# Mutating a 65-residue minibinder against ApaG

The starting design is a minibinder that lies against the β-strands of the protein ApaG.

Target sequence: MDVSQPRIQIQVHTKYVEEQSNPELARYIFAYIITIKNHSSESVQLLSRRWLITDANGKQISVEGDGVVGQQPFIDAGDEYTYSSGTALDTPVGVMQGQYIMHDAQGKEFVVEIEPFRLAVPNILN

Starting binder sequence: QDTPEYRPGRDPVRVEIEGKKYIQVLAFKRKRNTNDPPIFLAWVRYDEKGEIVDIIDLKGYNFFQ

Here is the predicted structure of the unmutated complex.
Amino acid sequence: MDVSQPRIQIQVHTKYVEEQSNPELARYIFAYIITIKNHSSESVQLLSRRWLITDANGKQISVEGDGVVGQQPFIDAGDEYTYSSGTALDTPVGVMQGQYIMHDAQGKEFVVEIEPFRLAVPNILN
Amino acid sequence: QDTPEYRPGRDPVRVEIEGKKYIQVLAFKRKRNTNDPPIFLAWVRYDEKGEIVDIIDLKGYNFFQ
Repeated sequence: MDVSQPRIQIQVHTKYVEEQSNPELARYIFAYIITIKNHSSESVQLLSRRWLITDANGKQISVEGDGVVGQQPFIDAGDEYTYSSGTALDTPVGVMQGQYIMHDAQGKEFVVEIEPFRLAVPNILN
Repeated sequence: QDTPEYRPGRDPVRVEIEGKKYIQVLAFKRKRNTNDPPIFLAWVRYDEKGEIVDIIDLKGYNFFQ
């Protein structure tokens, strides 16, 4: 069966936020900056996000909420949407992955996978 | 009083950790007895009974999760 979905590309940049972190309390704050590129010929709308966050001890936290940064943006054909958000880890290294739930131009729901990306305090030896 | 109070939060998210369910919000915190702007934002996590089980101080930065 051939199922056509809008082509969406996800780009992620991460940053350790030292000033918000407290390693003495095992609290490491990271920003992630996400660009969502709509490579299709029609508008799409972002409705919700799902995150799975795994720390260096293997502890998993799942997070689910409407929109991103309080918004459910429409992303026009050939356009992109960039936002910044953050998360906390109990360890200086972890992995984040998830999904966006979107609507195509006809209001049909589809899922965009967000490939795992690393969150790490700089200069942590591997 | 110098005890902080939390205002109702925004951007509620459902959080699950090791099979236990929570609600987490971005909350404003300001000192009681002042009209100053909120002095910091926090992620506040509530258990199923509505009790606060974690507060992640954002130290004045506005972060959604």

The binder's first strand pairs with the target through backbone hydrogen bonds, Arg14 to target Glu64 and Glu16 to target Ser62. Salt bridges join binder Asp11, Arg14 and Asp54 to target Arg49, Glu64 and Arg27, respectively. In the binder's C-terminal loop, Tyr61 meets target Glu19 and Gln20, while Phe63 covers a patch that includes target Val17, Ile29 and Ala31.

All structures and outcomes here are computed predictions, and none has been tested by experiment. Each round mutates the current lead, initially the starting design, and is compared with it.

## Round 1: leucine 58 to threonine, tyrosine 61 to histidine

This pair of loop mutations scores below the current lead. Binder Thr58 keeps the backbone hydrogen bond to target Gln20. Binder His61 still rests on Gln20 but loses tyrosine's hydrogen bond and packing with target Glu19, perhaps because it is shorter. The salt bridge to target Arg49 also disappears, so the cause is ambiguous. The pair is dropped.

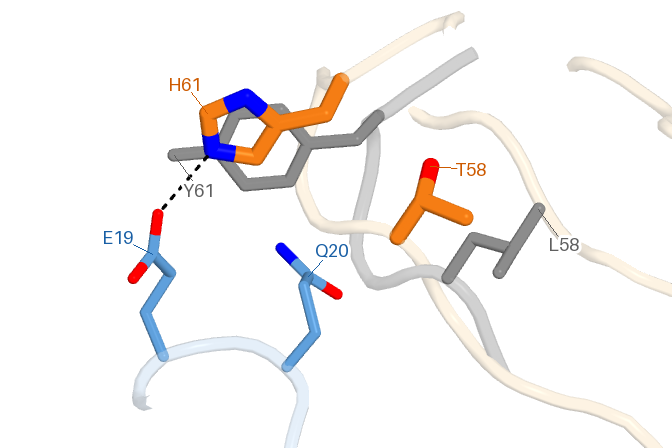
Leucine 58 to threonine and tyrosine 61 to histidine near target Glu19 and Gln20, with old side chains gray, new ones orange and target residues blue. Each close-up shows one of several predicted models, with close polar atoms joined by dashes; some don't hold up in repeat predictions, and the text doesn't count them.

## Round 2: tyrosine 61 to threonine, phenylalanine 63 to methionine, phenylalanine 64 to leucine

The combination is predicted to be neutral and is not kept. With these aromatic rings gone from the binder's loop, Thr61 has no stable contact, Met63 retains only target Ala31, and Leu64 trades target Val69, Ser85 and Gly86 for Ser84. The contacts do not explain why so much loss is tolerated.

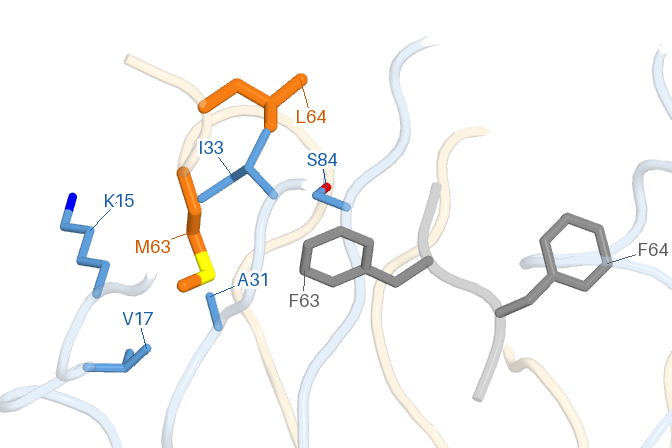
Phenylalanine 63 to methionine and phenylalanine 64 to leucine near target Ala31, Ile33 and Ser84, with the old binder overlaid on the new pose.

## Round 3: valine 13 to tyrosine, leucine 58 to tyrosine

Predicted affinity falls sharply, and the pair is discarded. In the current lead, first-strand Val13 packs against target Val63 and Glu64, and the backbone of loop residue Leu58 bonds to target Gln20. The mutant cannot be placed reliably. A large ring might crowd the strand pairing, although either mutation could be responsible.

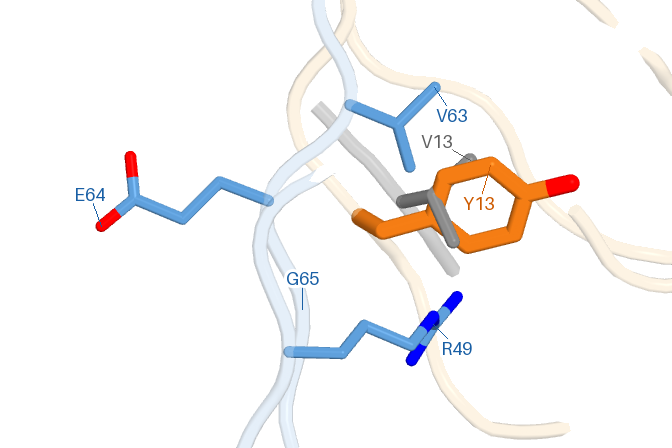
Valine 13 to tyrosine, with target Arg49, Val63, Glu64 and Gly65.

## Round 4: phenylalanine 63 to valine, glutamine 65 to histidine

The variant scores level with the current lead, which stays. The smaller binder Val63 reaches only target Val17 and Gln20. At the binder's terminus, His65 gives up glutamine's hydrogen bonds to target Arg49 and Thr87 and merely grazes the surface. Again, the loop sheds contacts at little apparent cost.

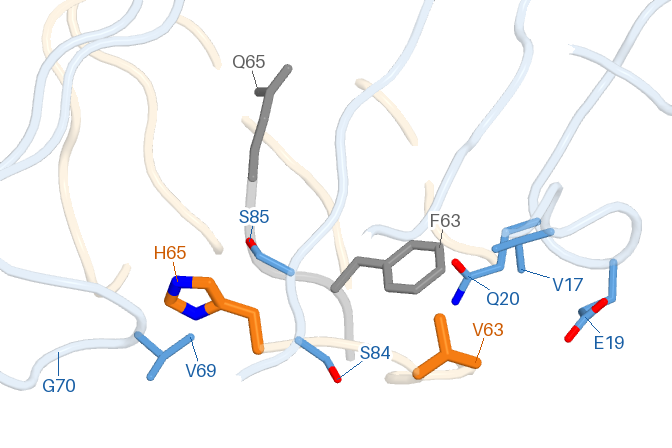
Glutamine 65 to histidine and phenylalanine 63 to valine near target Val17, Gln20, Val69 and Ser85, with the old binder overlaid on the new pose.

## Round 5: aspartate 57 to lysine, tyrosine 61 to phenylalanine

This design is inferior by the score and is set aside. Residue 57, on the binder's fourth strand, only brushes the target with either charge. Binder Phe61 lacks the hydroxyl that could bond to target Glu19 and loses its hold on both Glu19 and Gln20. That may contribute, though threonine lost the same contacts in round 2 without a net penalty.

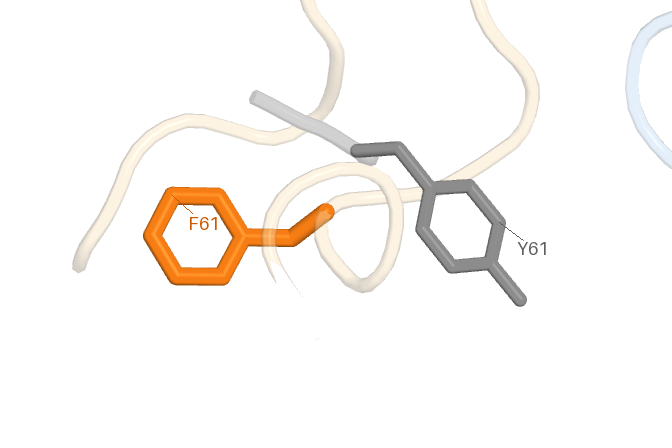
Tyrosine 61 to phenylalanine, with the old binder overlaid on the new pose and no target residue near enough to draw.

## Round 6: valine 13 to isoleucine, leucine 58 to lysine

The pair is predicted to be strongly deleterious and is rejected. No dependable pose remains to compare with binder Val13's packing on target Val63 and Glu64, or Leu58's bond to target Gln20. As in round 3, residue 13 grows, suggesting limited room there, but the accompanying loop mutation again confounds the comparison.

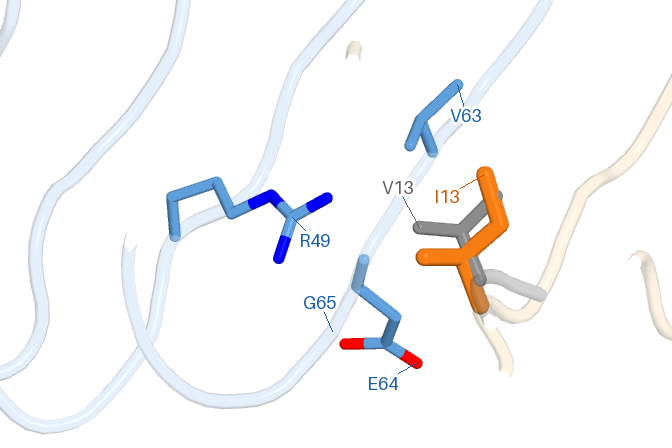
Valine 13 to isoleucine, with target Arg49, Val63, Glu64 and Gly65.

## Round 7: valine 15 to alanine, glutamate 16 to arginine, aspartate 57 to glutamine

These mutations score far below the current lead and are abandoned. Beforehand, binder Val15 lightly touches target Ile61, Ser62 and Val63, Glu16 pairs with the Ser62 backbone, and Asp57 is peripheral. Afterwards, the pose is uncertain. Alanine favors strands less than valine does, and arginine reverses a charge, so a disturbed first strand is plausible but unproven.

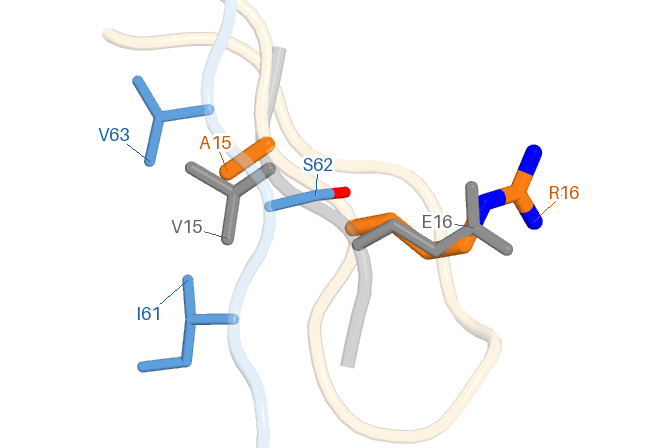
Glutamate 16 to arginine and valine 15 to alanine, with target Ile61, Ser62 and Val63.

## Round 8: proline 8 to tyrosine, valine 13 to alanine, lysine 59 to glycine

Predicted affinity rises, and this design becomes the current lead. Binder residue 8, early in the first strand, has no stable contact before or after. Ala13 only skims target Val63 and Glu64, where valine packed, and Gly59 loosens the loop's contact with target Gln20.

The pose shifts. Binder Val15 now packs on target Val63, while binder Asp11 leaves target Arg49 for the like-charged Asp66. A smaller residue 13 may let the strand settle differently, consistent with rounds 3 and 6, but no mutation is isolated.

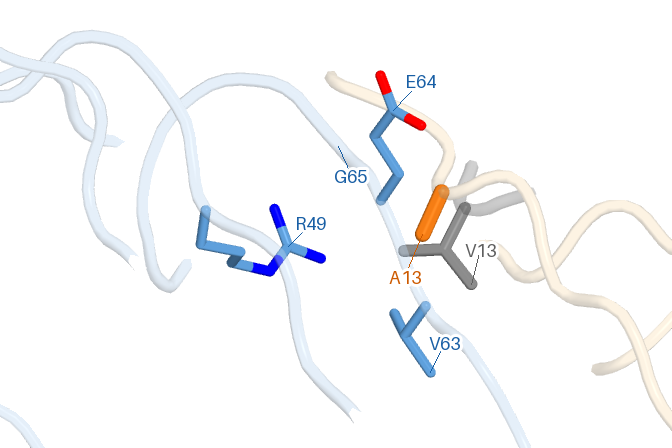
Valine 13 to alanine, with target Arg49, Val63, Glu64 and Gly65.

## Round 9: leucine 41 to valine, phenylalanine 63 to tryptophan

The score is essentially unchanged, so neither mutation is retained. Binder residue 41, on the third strand, stays clear of the target. Binder Trp63 keeps phenylalanine's packing on target Val17 and Ala31 and extends to Lys15, Ile33 and Ser84, but loses a backbone hydrogen bond to Lys15. The patch seems to accommodate a larger ring without rewarding it.

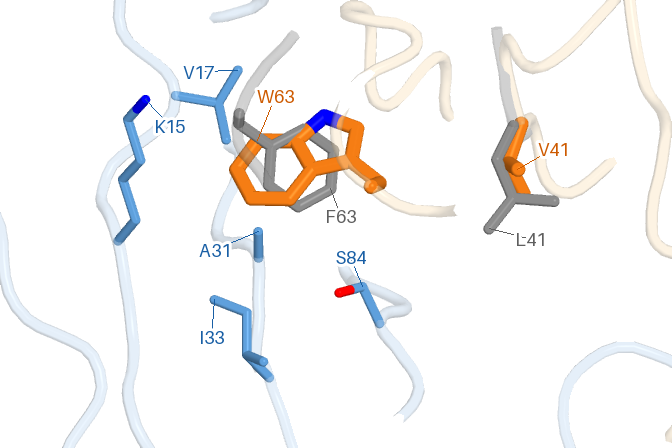
Phenylalanine 63 to tryptophan and leucine 41 to valine, with target Lys15, Val17, Ala31, Ile33 and Ser84 and the old binder overlaid on the new pose.

## Round 10: tryptophan 43 to glutamine, leucine 58 to methionine

Predicted affinity holds steady, and the current lead stands. On the binder's third strand, Gln43 preserves tryptophan's hydrogen bond to the target Gly86 backbone and adds one to Ser85. Binder Met58 packs on both residues, as leucine does in the shifted pose. Each replacement appears able to fill its predecessor's role.

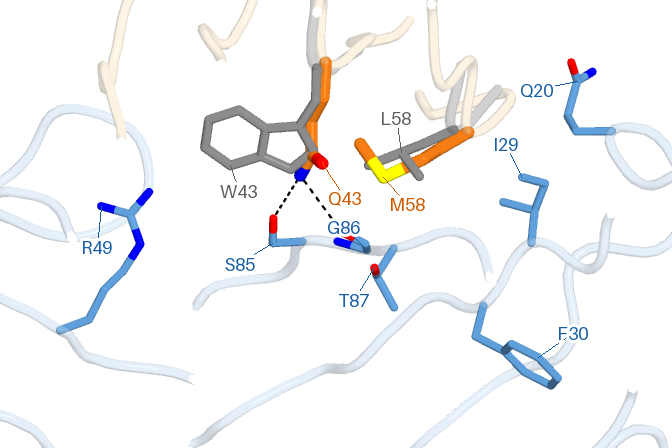
Leucine 58 to methionine and tryptophan 43 to glutamine, with target residues including Gln20, Ser85, Gly86 and Thr87.

## Round 11: leucine 41 to histidine, phenylalanine 63 to glutamine, phenylalanine 64 to serine

This polar set is predicted to be neutral and goes no further. Binder His41 just reaches target Ser84. In the loop, Gln63 loses the packing on target Val17 and Ala31, and Ser64 loses an already faint contact. New packing by binder Asp57 on target Gln20 and binder Tyr61 on target Ser84 may compensate.

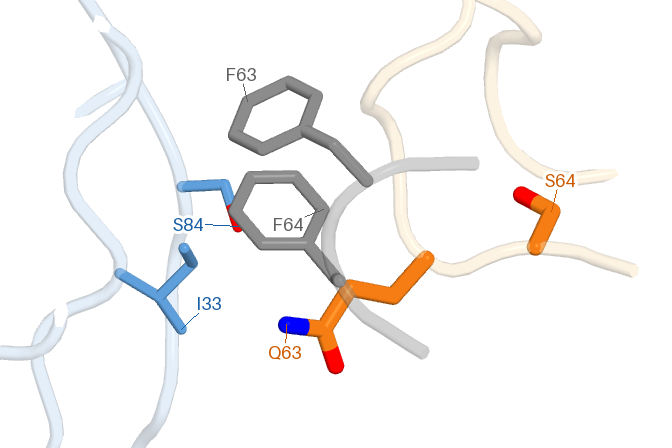
Phenylalanine 63 to glutamine and phenylalanine 64 to serine near target Ile33 and Ser84, with the old binder overlaid on the new pose.

## Round 12: alanine 42 to lysine, isoleucine 55 to glutamate

The pair is far superior by the score and becomes the current lead. Binder residue 42, on the third strand, makes no stable target contact in either form. On the fourth strand, Glu55 loses isoleucine's backbone hydrogen bond to target Arg27 and only grazes it.

The notable change lies elsewhere. Binder Asp11 leaves target Asp66, regains its salt bridge with target Arg49, and packs on target Val69 while bonding to its backbone. Exchanging repulsion for attraction plausibly helps, although the contacts do not show how either mutation brings this about.

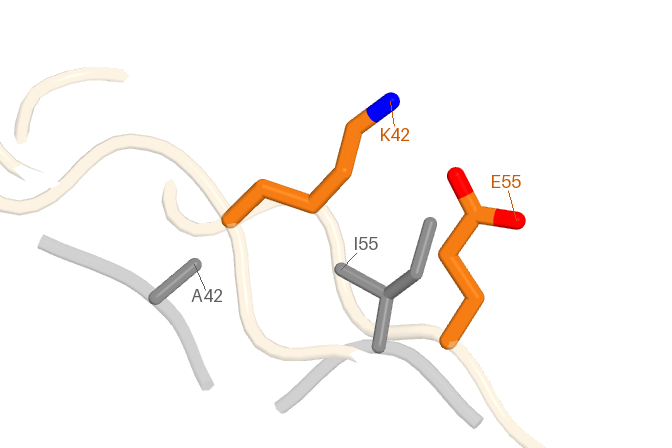
Isoleucine 55 to glutamate and alanine 42 to lysine, with no target residue near enough to draw.

## Round 13: alanine 27 to tyrosine, leucine 58 to phenylalanine, tyrosine 61 to phenylalanine

The variant scores on a par with the current lead and is not adopted. Binder residue 27, on the second strand, remains out of contact. Binder Phe58 turns a faint touch on target Gln20 into packing and a backbone hydrogen bond. Binder Phe61 exchanges tyrosine's bond to target Lys15 and packing on Val17 for packing on Glu19 and Gln20. Gains and losses may cancel.

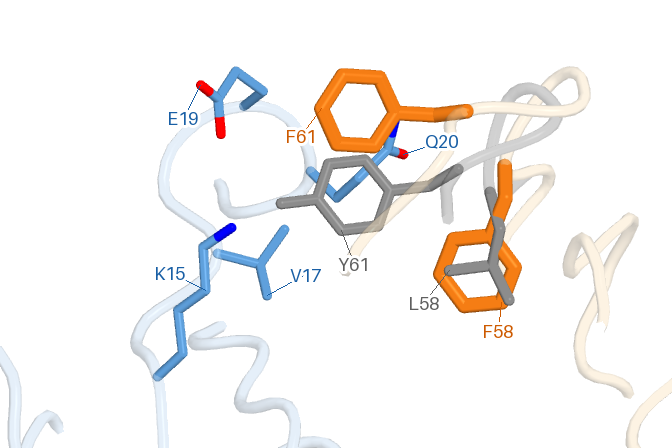
Tyrosine 61 to phenylalanine and leucine 58 to phenylalanine, with target Lys15, Val17, Glu19 and Gln20.

## Round 14: glutamate 16 to aspartate, glycine 59 to isoleucine

Predicted affinity barely moves, leaving the current lead in place. Binder Asp16 keeps both the negative charge and the strand pairing with target Ser62, a backbone interaction that needs no long side chain. In the loop, Ile59 touches target Gln20 as lightly as glycine does.

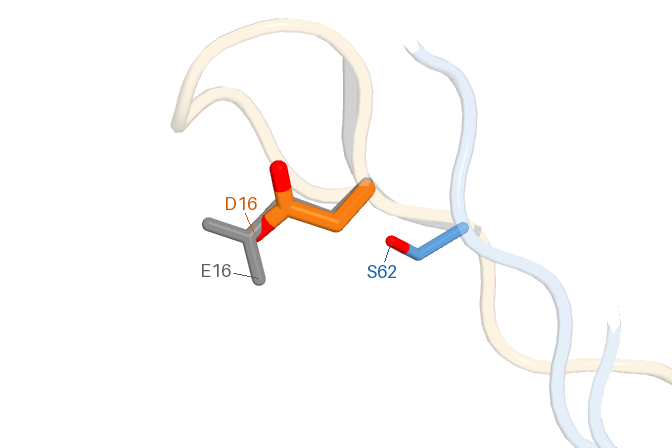
Glutamate 16 to aspartate, with target Ser62.

## Round 15: aspartate 54 to alanine, tyrosine 61 to glutamine

These mutations are predicted to be neutral and are not carried forward. Alanine removes the salt bridge from the binder's fourth strand to target Arg27, and binder Gln61 leaves target Lys15 and Val17 for Gln20. The bridge appears dispensable here, perhaps because water competes for its charges.

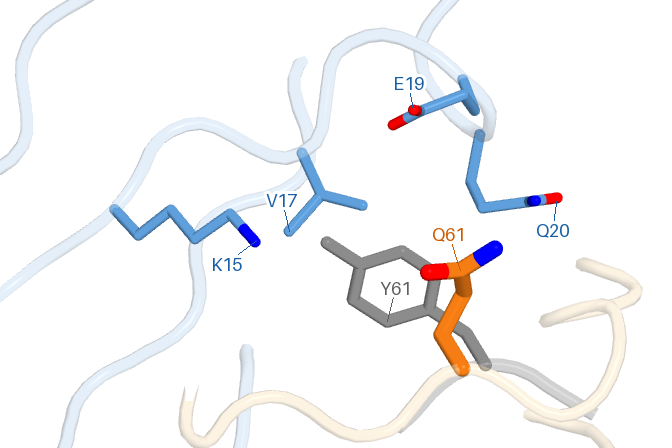
Tyrosine 61 to glutamine, with target Lys15, Val17, Glu19 and Gln20.

## Round 16: glutamate 18 to arginine, glutamate 55 to aspartate

By the score, this pair matches the current lead, which is retained. Just beyond the binder's first strand, Arg18 packs on target Lys59 as glutamate does, suggesting that this contact depends little on charge. Binder Asp55, like Glu55, only brushes target Arg27.

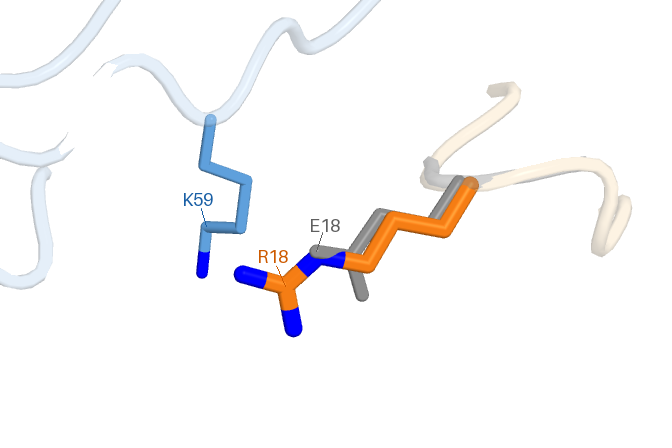
Glutamate 18 to arginine, with target Lys59.

## The final design

The best design comes from round 12. It carries proline 8 to tyrosine, valine 13 to alanine, alanine 42 to lysine, isoleucine 55 to glutamate and lysine 59 to glycine. It scores far above the start, with a confidently predicted interface.

Final binder sequence: QDTPEYRYGRDPARVEIEGKKYIQVLAFKRKRNTNDPPIFLKWVRYDEKGEIVDEIDLGGYNFFQ

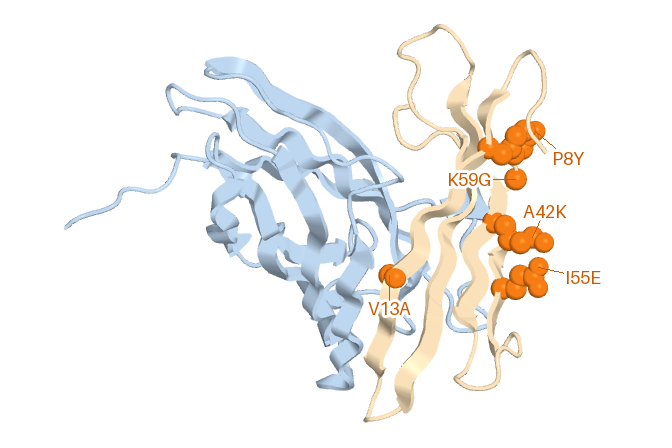
The final complex, with the target pale blue, the binder pale orange and side chains that differ from the start as orange spheres.

## What the predictions favor against ApaG

The predictions favor a binder strand paired with target Ser62 and Glu64. Binder Arg14 supplies a positive charge for Glu64, hydrophobic Val15 and Ile17 cover target Val63 and Ile61, and either acidic residue serves at position 16. An acidic residue 11 appears best placed beside target Arg49, away from Asp66. Binder Phe28, Pro38 and Phe40 provide nonpolar packing around target Val69.

Alanine at binder position 13, together with Tyr8 and Gly59, is favored, as is the pair Lys42 and Glu55, though individual contributions are unresolved. The binder's Phe63 and Phe64 cover the patch around target Val17, Ala31 and Ile33, but smaller or polar replacements were tolerated in earlier leads, and extra bulk brings no predicted gain.

The combinations to avoid are those that enlarge binder residue 13 while placing tyrosine or lysine at 58, and the set of Ala15, Arg16 and Gln57. Each alters the pairing strand, and each costs the complex its reliable predicted pose.